User: The binder, a nanobody, covers a largely helical patch of a bacterial ABM domain-containing protein, along with the strand and loop residues beside it.

The target sequence is: MEWIEIIRLRTQPDVEPLVVKWLKDLVHNIGGTPGLNEARIYTHSAVPGDVSLHILWNTVQDIHAESEIGLMAAETLKKYGILDHTVWLRKGNNGNDPRGQVTR

The starting nanobody is: QVQLVESGGGLVQAGGSLRLSCAVSGRTLSIFIMGWFRQAPGKEREFVAGISSVRGRTYVADSAKGRFTISRDNAKNSVYLQMDSLKPEDTALYYCAARPLSPRPGGLRPENADYWGQGTQVTVSS

Predicted complex (target, then binder):
Amino acid sequence: MEWIEIIRLRTQPDVEPLVVKWLKDLVHNIGGTPGLNEARIYTHSAVPGDVSLHILWNTVQDIHAESEIGLMAAETLKKYGILDHTVWLRKGNNGNDPRGQVTR
Amino acid sequence: QVQLVESGGGLVQAGGSLRLSCAVSGRTLSIFIMGWFRQAPGKEREFVAGISSVRGRTYVADSAKGRFTISRDNAKNSVYLQMDSLKPEDTALYYCAARPLSPRPGGLRPENADYWGQGTQVTVSS
């Protein structure tokens, strides 16, 4: 079943390159993890220092909690700013899915 | 492509100390739960110590509590087992093991460790 894990960090603009580098290394090192479809890094279009990691999972069981990978990333990054860590479940049928659900 | 290479084993007198090292290559240490197992001849492989990726919490088997300390050095991509107050019953082949982080939480066990070193022999003489 598909679910998305999102880690958002608001940090200082001069710290952002360090965070992005760390996230790029993480994405490289988690390649081949079972159930991992995608891992993508985004920076906010307007707010310097606002960074997010999006992990798209497809696992045999529905997982309603943060992954070990997400927990490690959040623990590592939370010292750099304000961090939000959420999990969203895919909803919908026939490819018409509107949105995931917040699972906190 | 992930490789674990142990070193630091040897012969030591009872009451002595050894420091085992496990160098990890191919991937960064931070995406693994790391640990040490040991196997004496004719016995099953047993857990000795583990260190989590999150907050670096450590877990030590009851037989080694107060005597063994596991640690990590991310700059050297290495894990260490400091073994103090060694006893003849600590004699075994010691293995470094790694379990990748996964979508599900879990501990480190022989059946879920994907990567193993070749082992380093520790022999404690009386």

How do they meet?

Expert: The structures here are generated by a model, and each effect on binding is predicted from them rather than measured. Numbering runs sequentially along each chain, without an antibody scheme. The binder's CDR1 lies by the target's Asn29, CDR2 by Met72 and Glu75, and CDR3 runs past Glu68 toward Trp57, Thr59 and Gln61. Each mutant is compared with the incumbent, the best design so far.

User: What happens with Pro103→Ser and Pro105→Gly in CDR3?

Expert: The mutant is predicted to bind far worse. Pro103 rests against the target's Trp57 and Thr59, and Pro105 against Glu68, but the mutant has no reliable placement. Proline restricts the backbone, so losing both may loosen the loop, though neither mutation is tested alone.

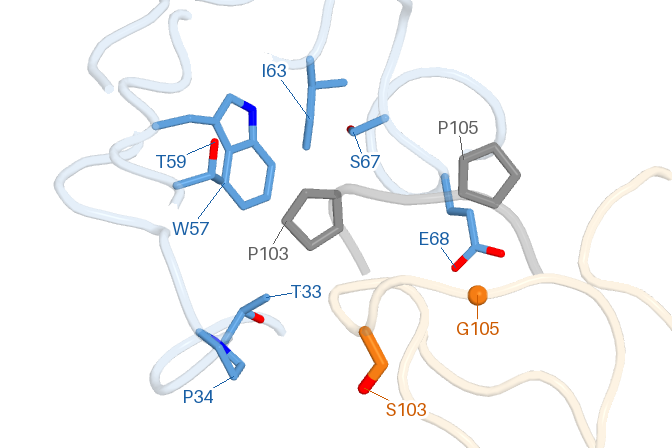
Pro103→Ser and Pro105→Gly overlaid on the earlier pose near the target's Trp57, Thr59 and Glu68, with old side chains gray, new ones orange and target residues blue. Here and below, any dashes link polar atoms that lie close in one sampled model; the text counts only contacts that most of the models share.

User: And Leu101→Tyr with Pro103→Tyr, in the same loop?

Expert: Predicted affinity is essentially unchanged, so the incumbent stays. Tyr101 covers the target's Glu68, Ile69 and Met72, as leucine does. Tyr103 keeps Trp57 and Thr59 and also reaches Trp3 and Ile63, while the binder's Ser102 gains a backbone hydrogen bond to Ile69. However, CDR2 loses its contacts with Glu75, including Arg55's salt bridge, which may offset the gains.

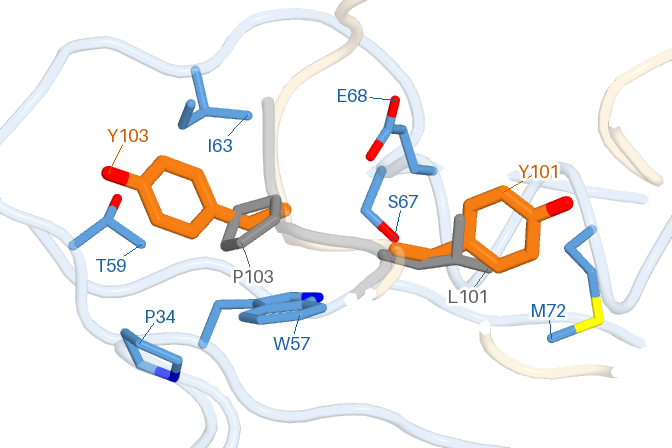
Leu101→Tyr and Pro103→Tyr with the target's Trp57, Thr59, Glu68 and Met72.

User: What about Ile31→Arg in CDR1 with Arg55→Lys in CDR2?

Expert: This pair scores far below the incumbent. Ile31 leans on the target's Asn29, and Arg55 pairs with Glu75 while sitting near the like-charged Lys78. Lysine keeps that positive charge, whereas Arg31 puts a charge in place of a nonpolar contact. With no dependable mutant pose, the blame cannot be assigned.

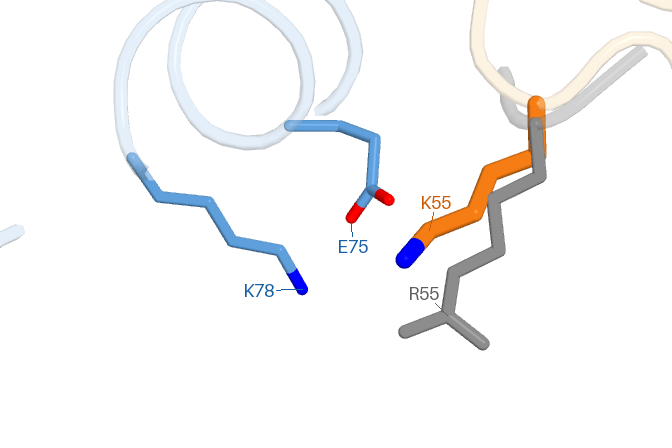
Arg55→Lys overlaid on the earlier pose by the target's Glu75 and Lys78.

User: How does Arg99→Leu in CDR3 fare?

Expert: It is predicted to weaken binding greatly. Arg99 forms a salt bridge with the target's Glu68, which the shorter, uncharged leucine cannot make, and the model finds no convincing pose. Since this is the only mutation, the charge pair probably helps anchor the loop.

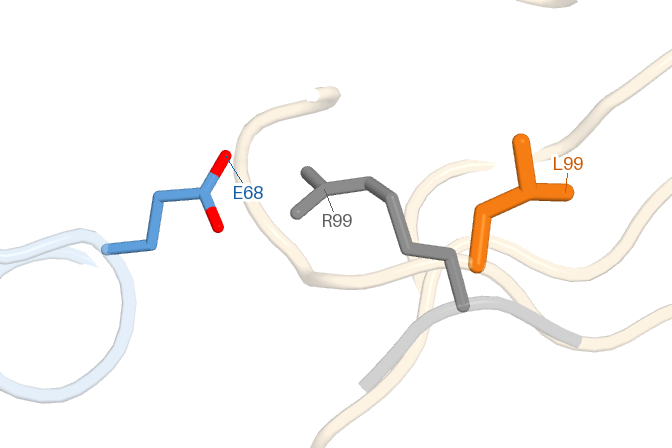
Arg99→Leu overlaid on the earlier pose beside the target's Glu68.

User: And if Ser53→Thr in CDR2 accompanies Arg99→Leu?

Expert: Predicted affinity again decreases sharply, and the pose is uncertain. Ser53 only grazes the target's Met72, and threonine's extra methyl group does not compensate for replacing Arg99. Its own effect remains unknown.

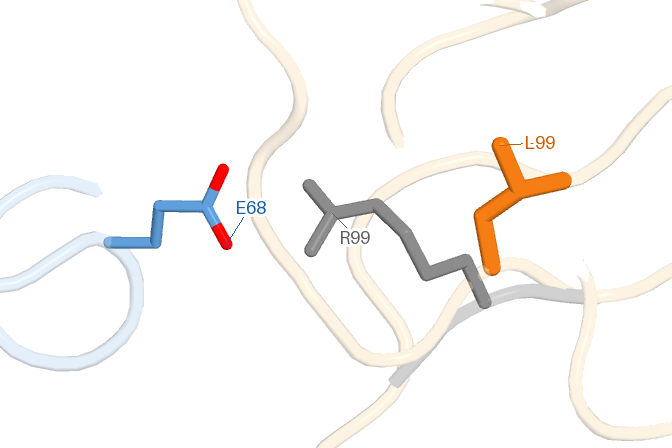
Arg99→Leu from this double mutant, overlaid on the earlier pose at the target's Glu68.

User: What does Pro105→Ile do?

Expert: The mutant is predicted to bind much worse. Proline's ring lies against the target's Glu68. Isoleucine is also nonpolar, but it is bulkier and frees the backbone. No trustworthy pose emerges, so contacts cannot explain the drop.

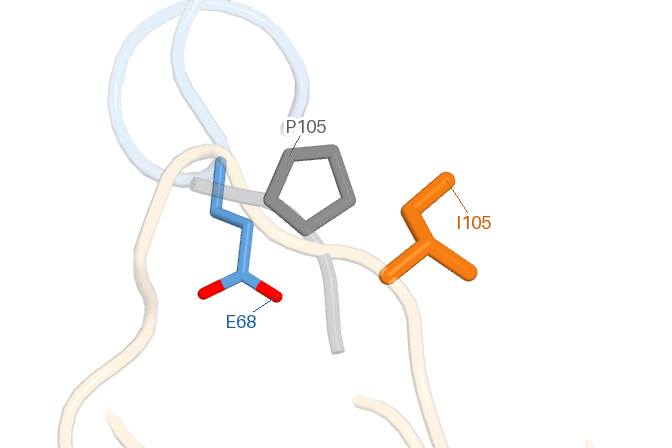
Pro105→Ile overlaid on the earlier pose next to the target's Glu68.

User: How about Ser30→Leu in CDR1 with Val54→His in CDR2?

Expert: Together they score below the incumbent. Ser30 brushes the target's Met72, and Val54 sits against Met72 and Glu75. Both replacements are larger and might crowd that helix, but the mutant's placement is too doubtful to tell.

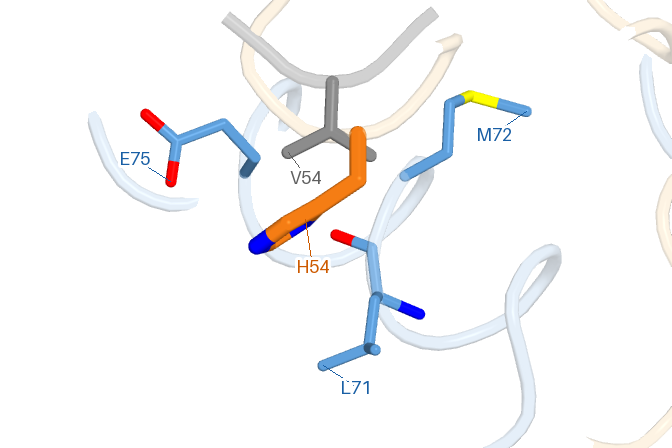
Val54→His with the target's Leu71, Met72 and Glu75.

User: What comes of Thr28→Pro in CDR1?

Expert: Predicted affinity increases, and this mutant becomes the incumbent. Thr28 touches the target's Asn29 and makes a backbone hydrogen bond to it. Proline keeps the touch but loses the bond, so these contacts do not explain the gain; a stiffer CDR1 might. In the new model, the binder's Val54, Arg55 and Pro105 also sit more loosely against the target.

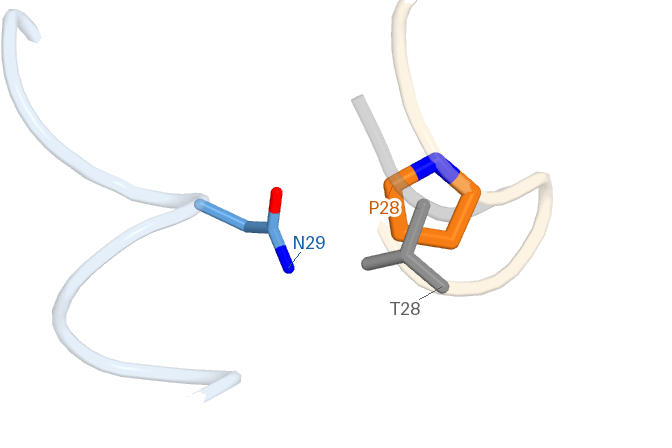
Thr28→Pro beside the target's Asn29.

User: With Pro28 in place, what about Arg99→His and Arg104→Gln in CDR3?

Expert: They are predicted to weaken binding severely, and no credible pose remains. Arg99 supplies the salt bridge to the target's Glu68, while Arg104 hydrogen-bonds to Gln61 and lies along Gln61 and Ile63. Histidine is shorter and mostly neutral, so a lost bridge would fit the leucine result, although Gln104 may contribute.

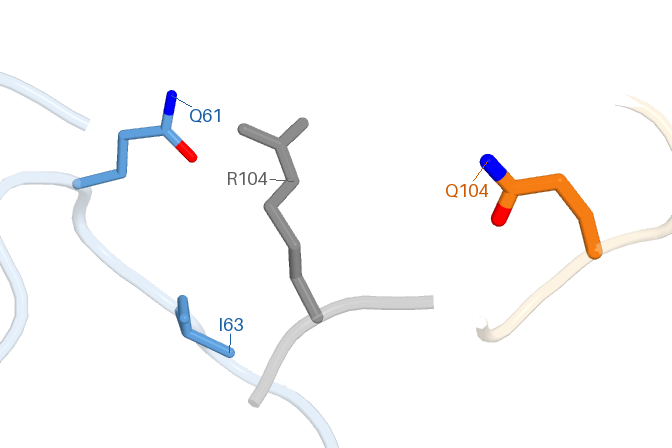
Arg104→Gln overlaid on the earlier pose near the target's Gln61 and Ile63.

User: And Gly106→Ala, further along CDR3?

Expert: It scores about level with the incumbent and is not kept. Glycine's backbone hydrogen-bonds to the target's Glu68, whereas alanine makes only glancing contact. That particular bond appears dispensable.

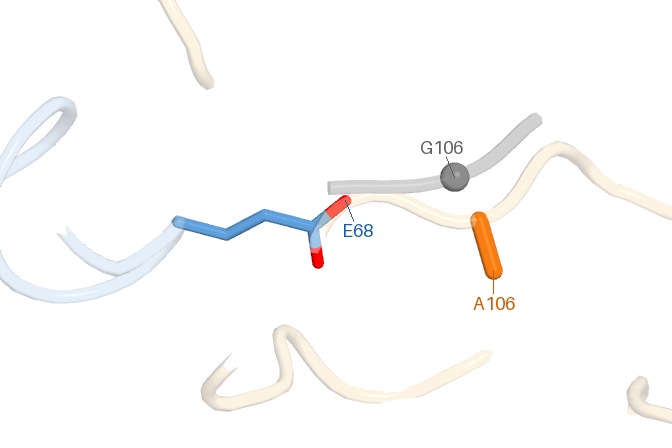
Gly106→Ala next to the target's Glu68.

User: What is the effect of Arg55→Gln?

Expert: Predicted affinity decreases. In the incumbent, Arg55 hardly reaches the target's Glu75, while glutamine settles against it. Closer contact therefore does not account for the result. Arginine's positive charge may still attract the glutamate at a distance, which neutral glutamine cannot do.

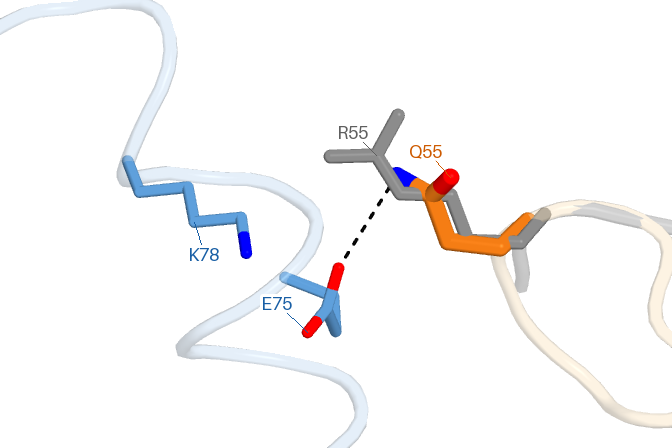
Arg55→Gln with the target's Glu75 and Lys78.

User: How do Pro28→Gln and Val54→Ile do together?

Expert: This mutant is predicted to bind worse. Gln28 stays against the target's Asn29 and restores the backbone hydrogen bond. Ile54 meets Glu68 and Leu71, where valine has no consistent contact. The added contacts leave the decline unexplained. Losing proline's rigidity would fit the earlier comparison with threonine, but the mutations are not separated.

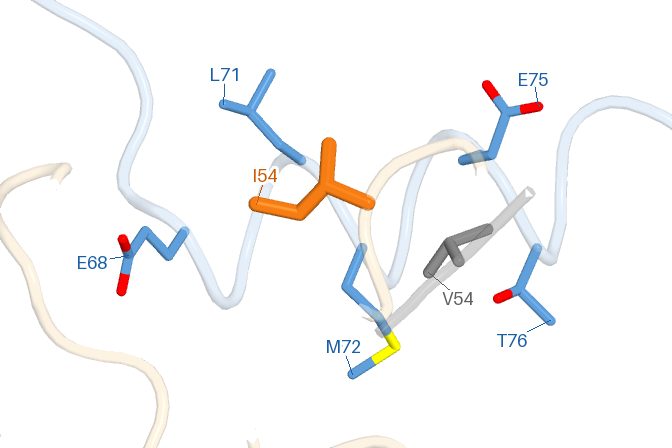
Val54→Ile among the target's Glu68, Leu71, Met72 and Glu75.

User: What about Pro110→Glu, late in CDR3?

Expert: Predicted binding stays about the same, and the incumbent stands. Neither residue makes lasting contact with the target, which probably explains why a new charge is tolerated here.

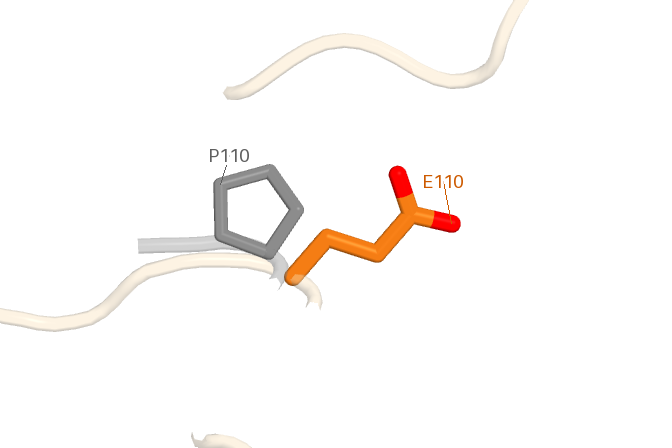
Pro110→Glu, with no target residue close enough to be drawn.

User: And Pro28→Leu with Arg104→Gly?

Expert: The pair scores far below the incumbent, without a well-defined pose. Leucine replaces the rigid ring beside the target's Asn29, and glycine removes the side chain that reaches Gln61 and Ile63. Both loops could become more flexible, and either change might be responsible.

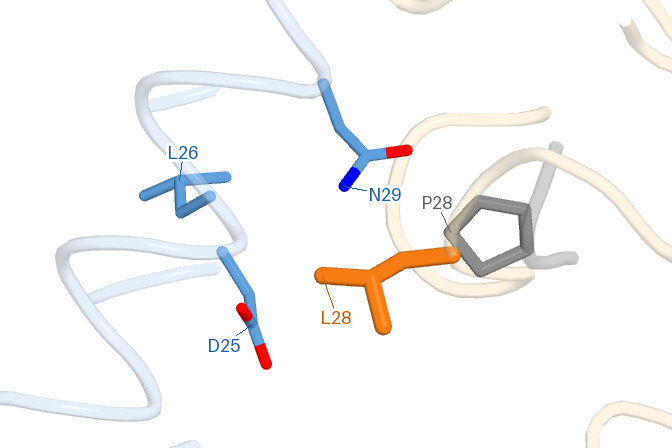
Pro28→Leu near the target's Asp25, Leu26 and Asn29.

User: What happens with Pro103→Ser and Pro105→Ile?

Expert: The combination is predicted to strengthen binding, and it becomes the incumbent, with Pro28 retained. Ser103 keeps the target's Trp57 but gives up Thr59, and the binder's Arg104 leaves Ile63. Where Pro105 only skims Glu68, isoleucine lies against both Glu68 and Leu71, a nonpolar partner that plausibly suits it.

Yet Ile105 alone, and Ser103 with Gly105, each score far below the starting design. Their value seems to depend on each other, on Pro28, or on both, so neither earns the credit alone.

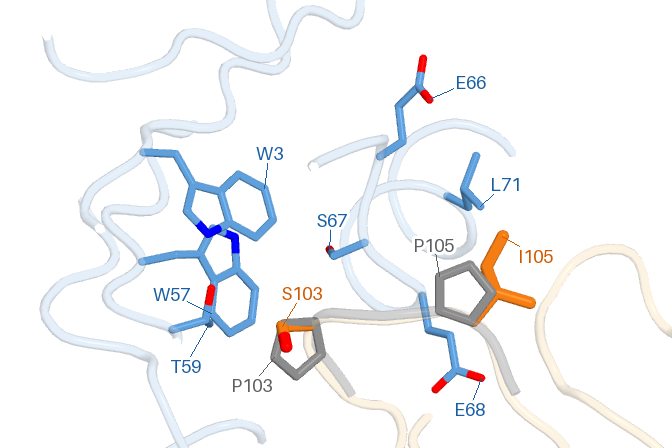
Pro103→Ser and Pro105→Ile with the target's Trp57, Thr59, Glu68 and Leu71.

User: What about Ser30→Thr in CDR1 with Ser102→Gly in CDR3?

Expert: Predicted affinity hardly moves, so neither is carried forward. Thr30 grazes the target's Met72 just as serine does. Gly102 loses the side-chain hydrogen bond to Glu68, but keeps the backbone bonds to it and adds a backbone bond to Ile69. This position seems to work largely through its main chain.

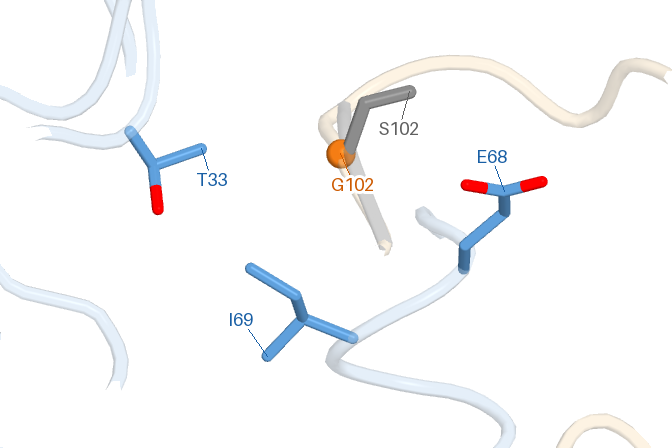
Ser102→Gly beside the target's Thr33, Glu68 and Ile69.

User: Which design is best overall?

Expert: The one carrying Thr28→Pro, Pro103→Ser and Pro105→Ile. It is predicted to bind far better than the start, with moderate confidence in the modelled interface.

Its sequence is: QVQLVESGGGLVQAGGSLRLSCAVSGRPLSIFIMGWFRQAPGKEREFVAGISSVRGRTYVADSAKGRFTISRDNAKNSVYLQMDSLKPEDTALYYCAARPLSSRIGGLRPENADYWGQGTQVTVSS

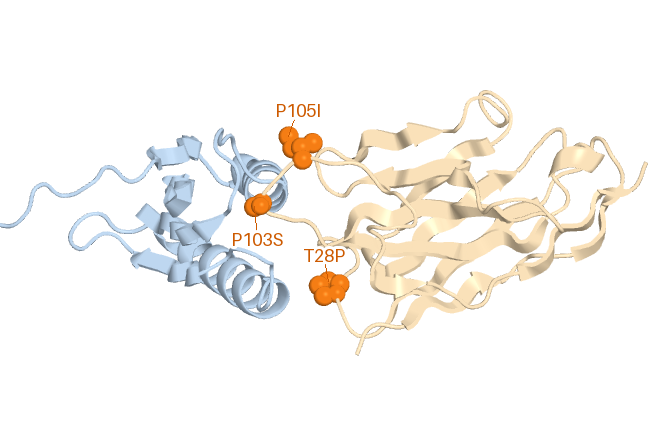
The final complex, with the target pale blue, the binder pale orange and the side chains that differ from the start as orange spheres.

User: So what does this target want from a binder?

Expert: The predictions favor a CDR3 organized around the target's Glu68. The binder's Arg99 supplies a long, positive side chain for the salt bridge, and the backbone at 102 adds hydrogen bonds. Leu101 covers Glu68, Ile69 and Met72, and tyrosine appears to fit there too. Nonpolar Ile105 against Leu71 is favored alongside a small Ser103 by Trp57, in a design that already has Pro28.

In CDR1, proline is preferred to threonine beside the target's Asn29, which Ile31 also touches. In CDR2, Val54 ends up against Glu68 and Leu71, and arginine is preferred to glutamine at 55. Arg104, by Gln61, is worth keeping, though its replacements all come with other mutations. Alanine at 106 and glutamate at 110 make little predicted difference.

The predictions argue against removing the charge at 99, enlarging 30 and 54 together, or assuming that a change to the prolines at 103 and 105 transfers between backgrounds. Extra contacts alone are no guarantee of better predicted binding.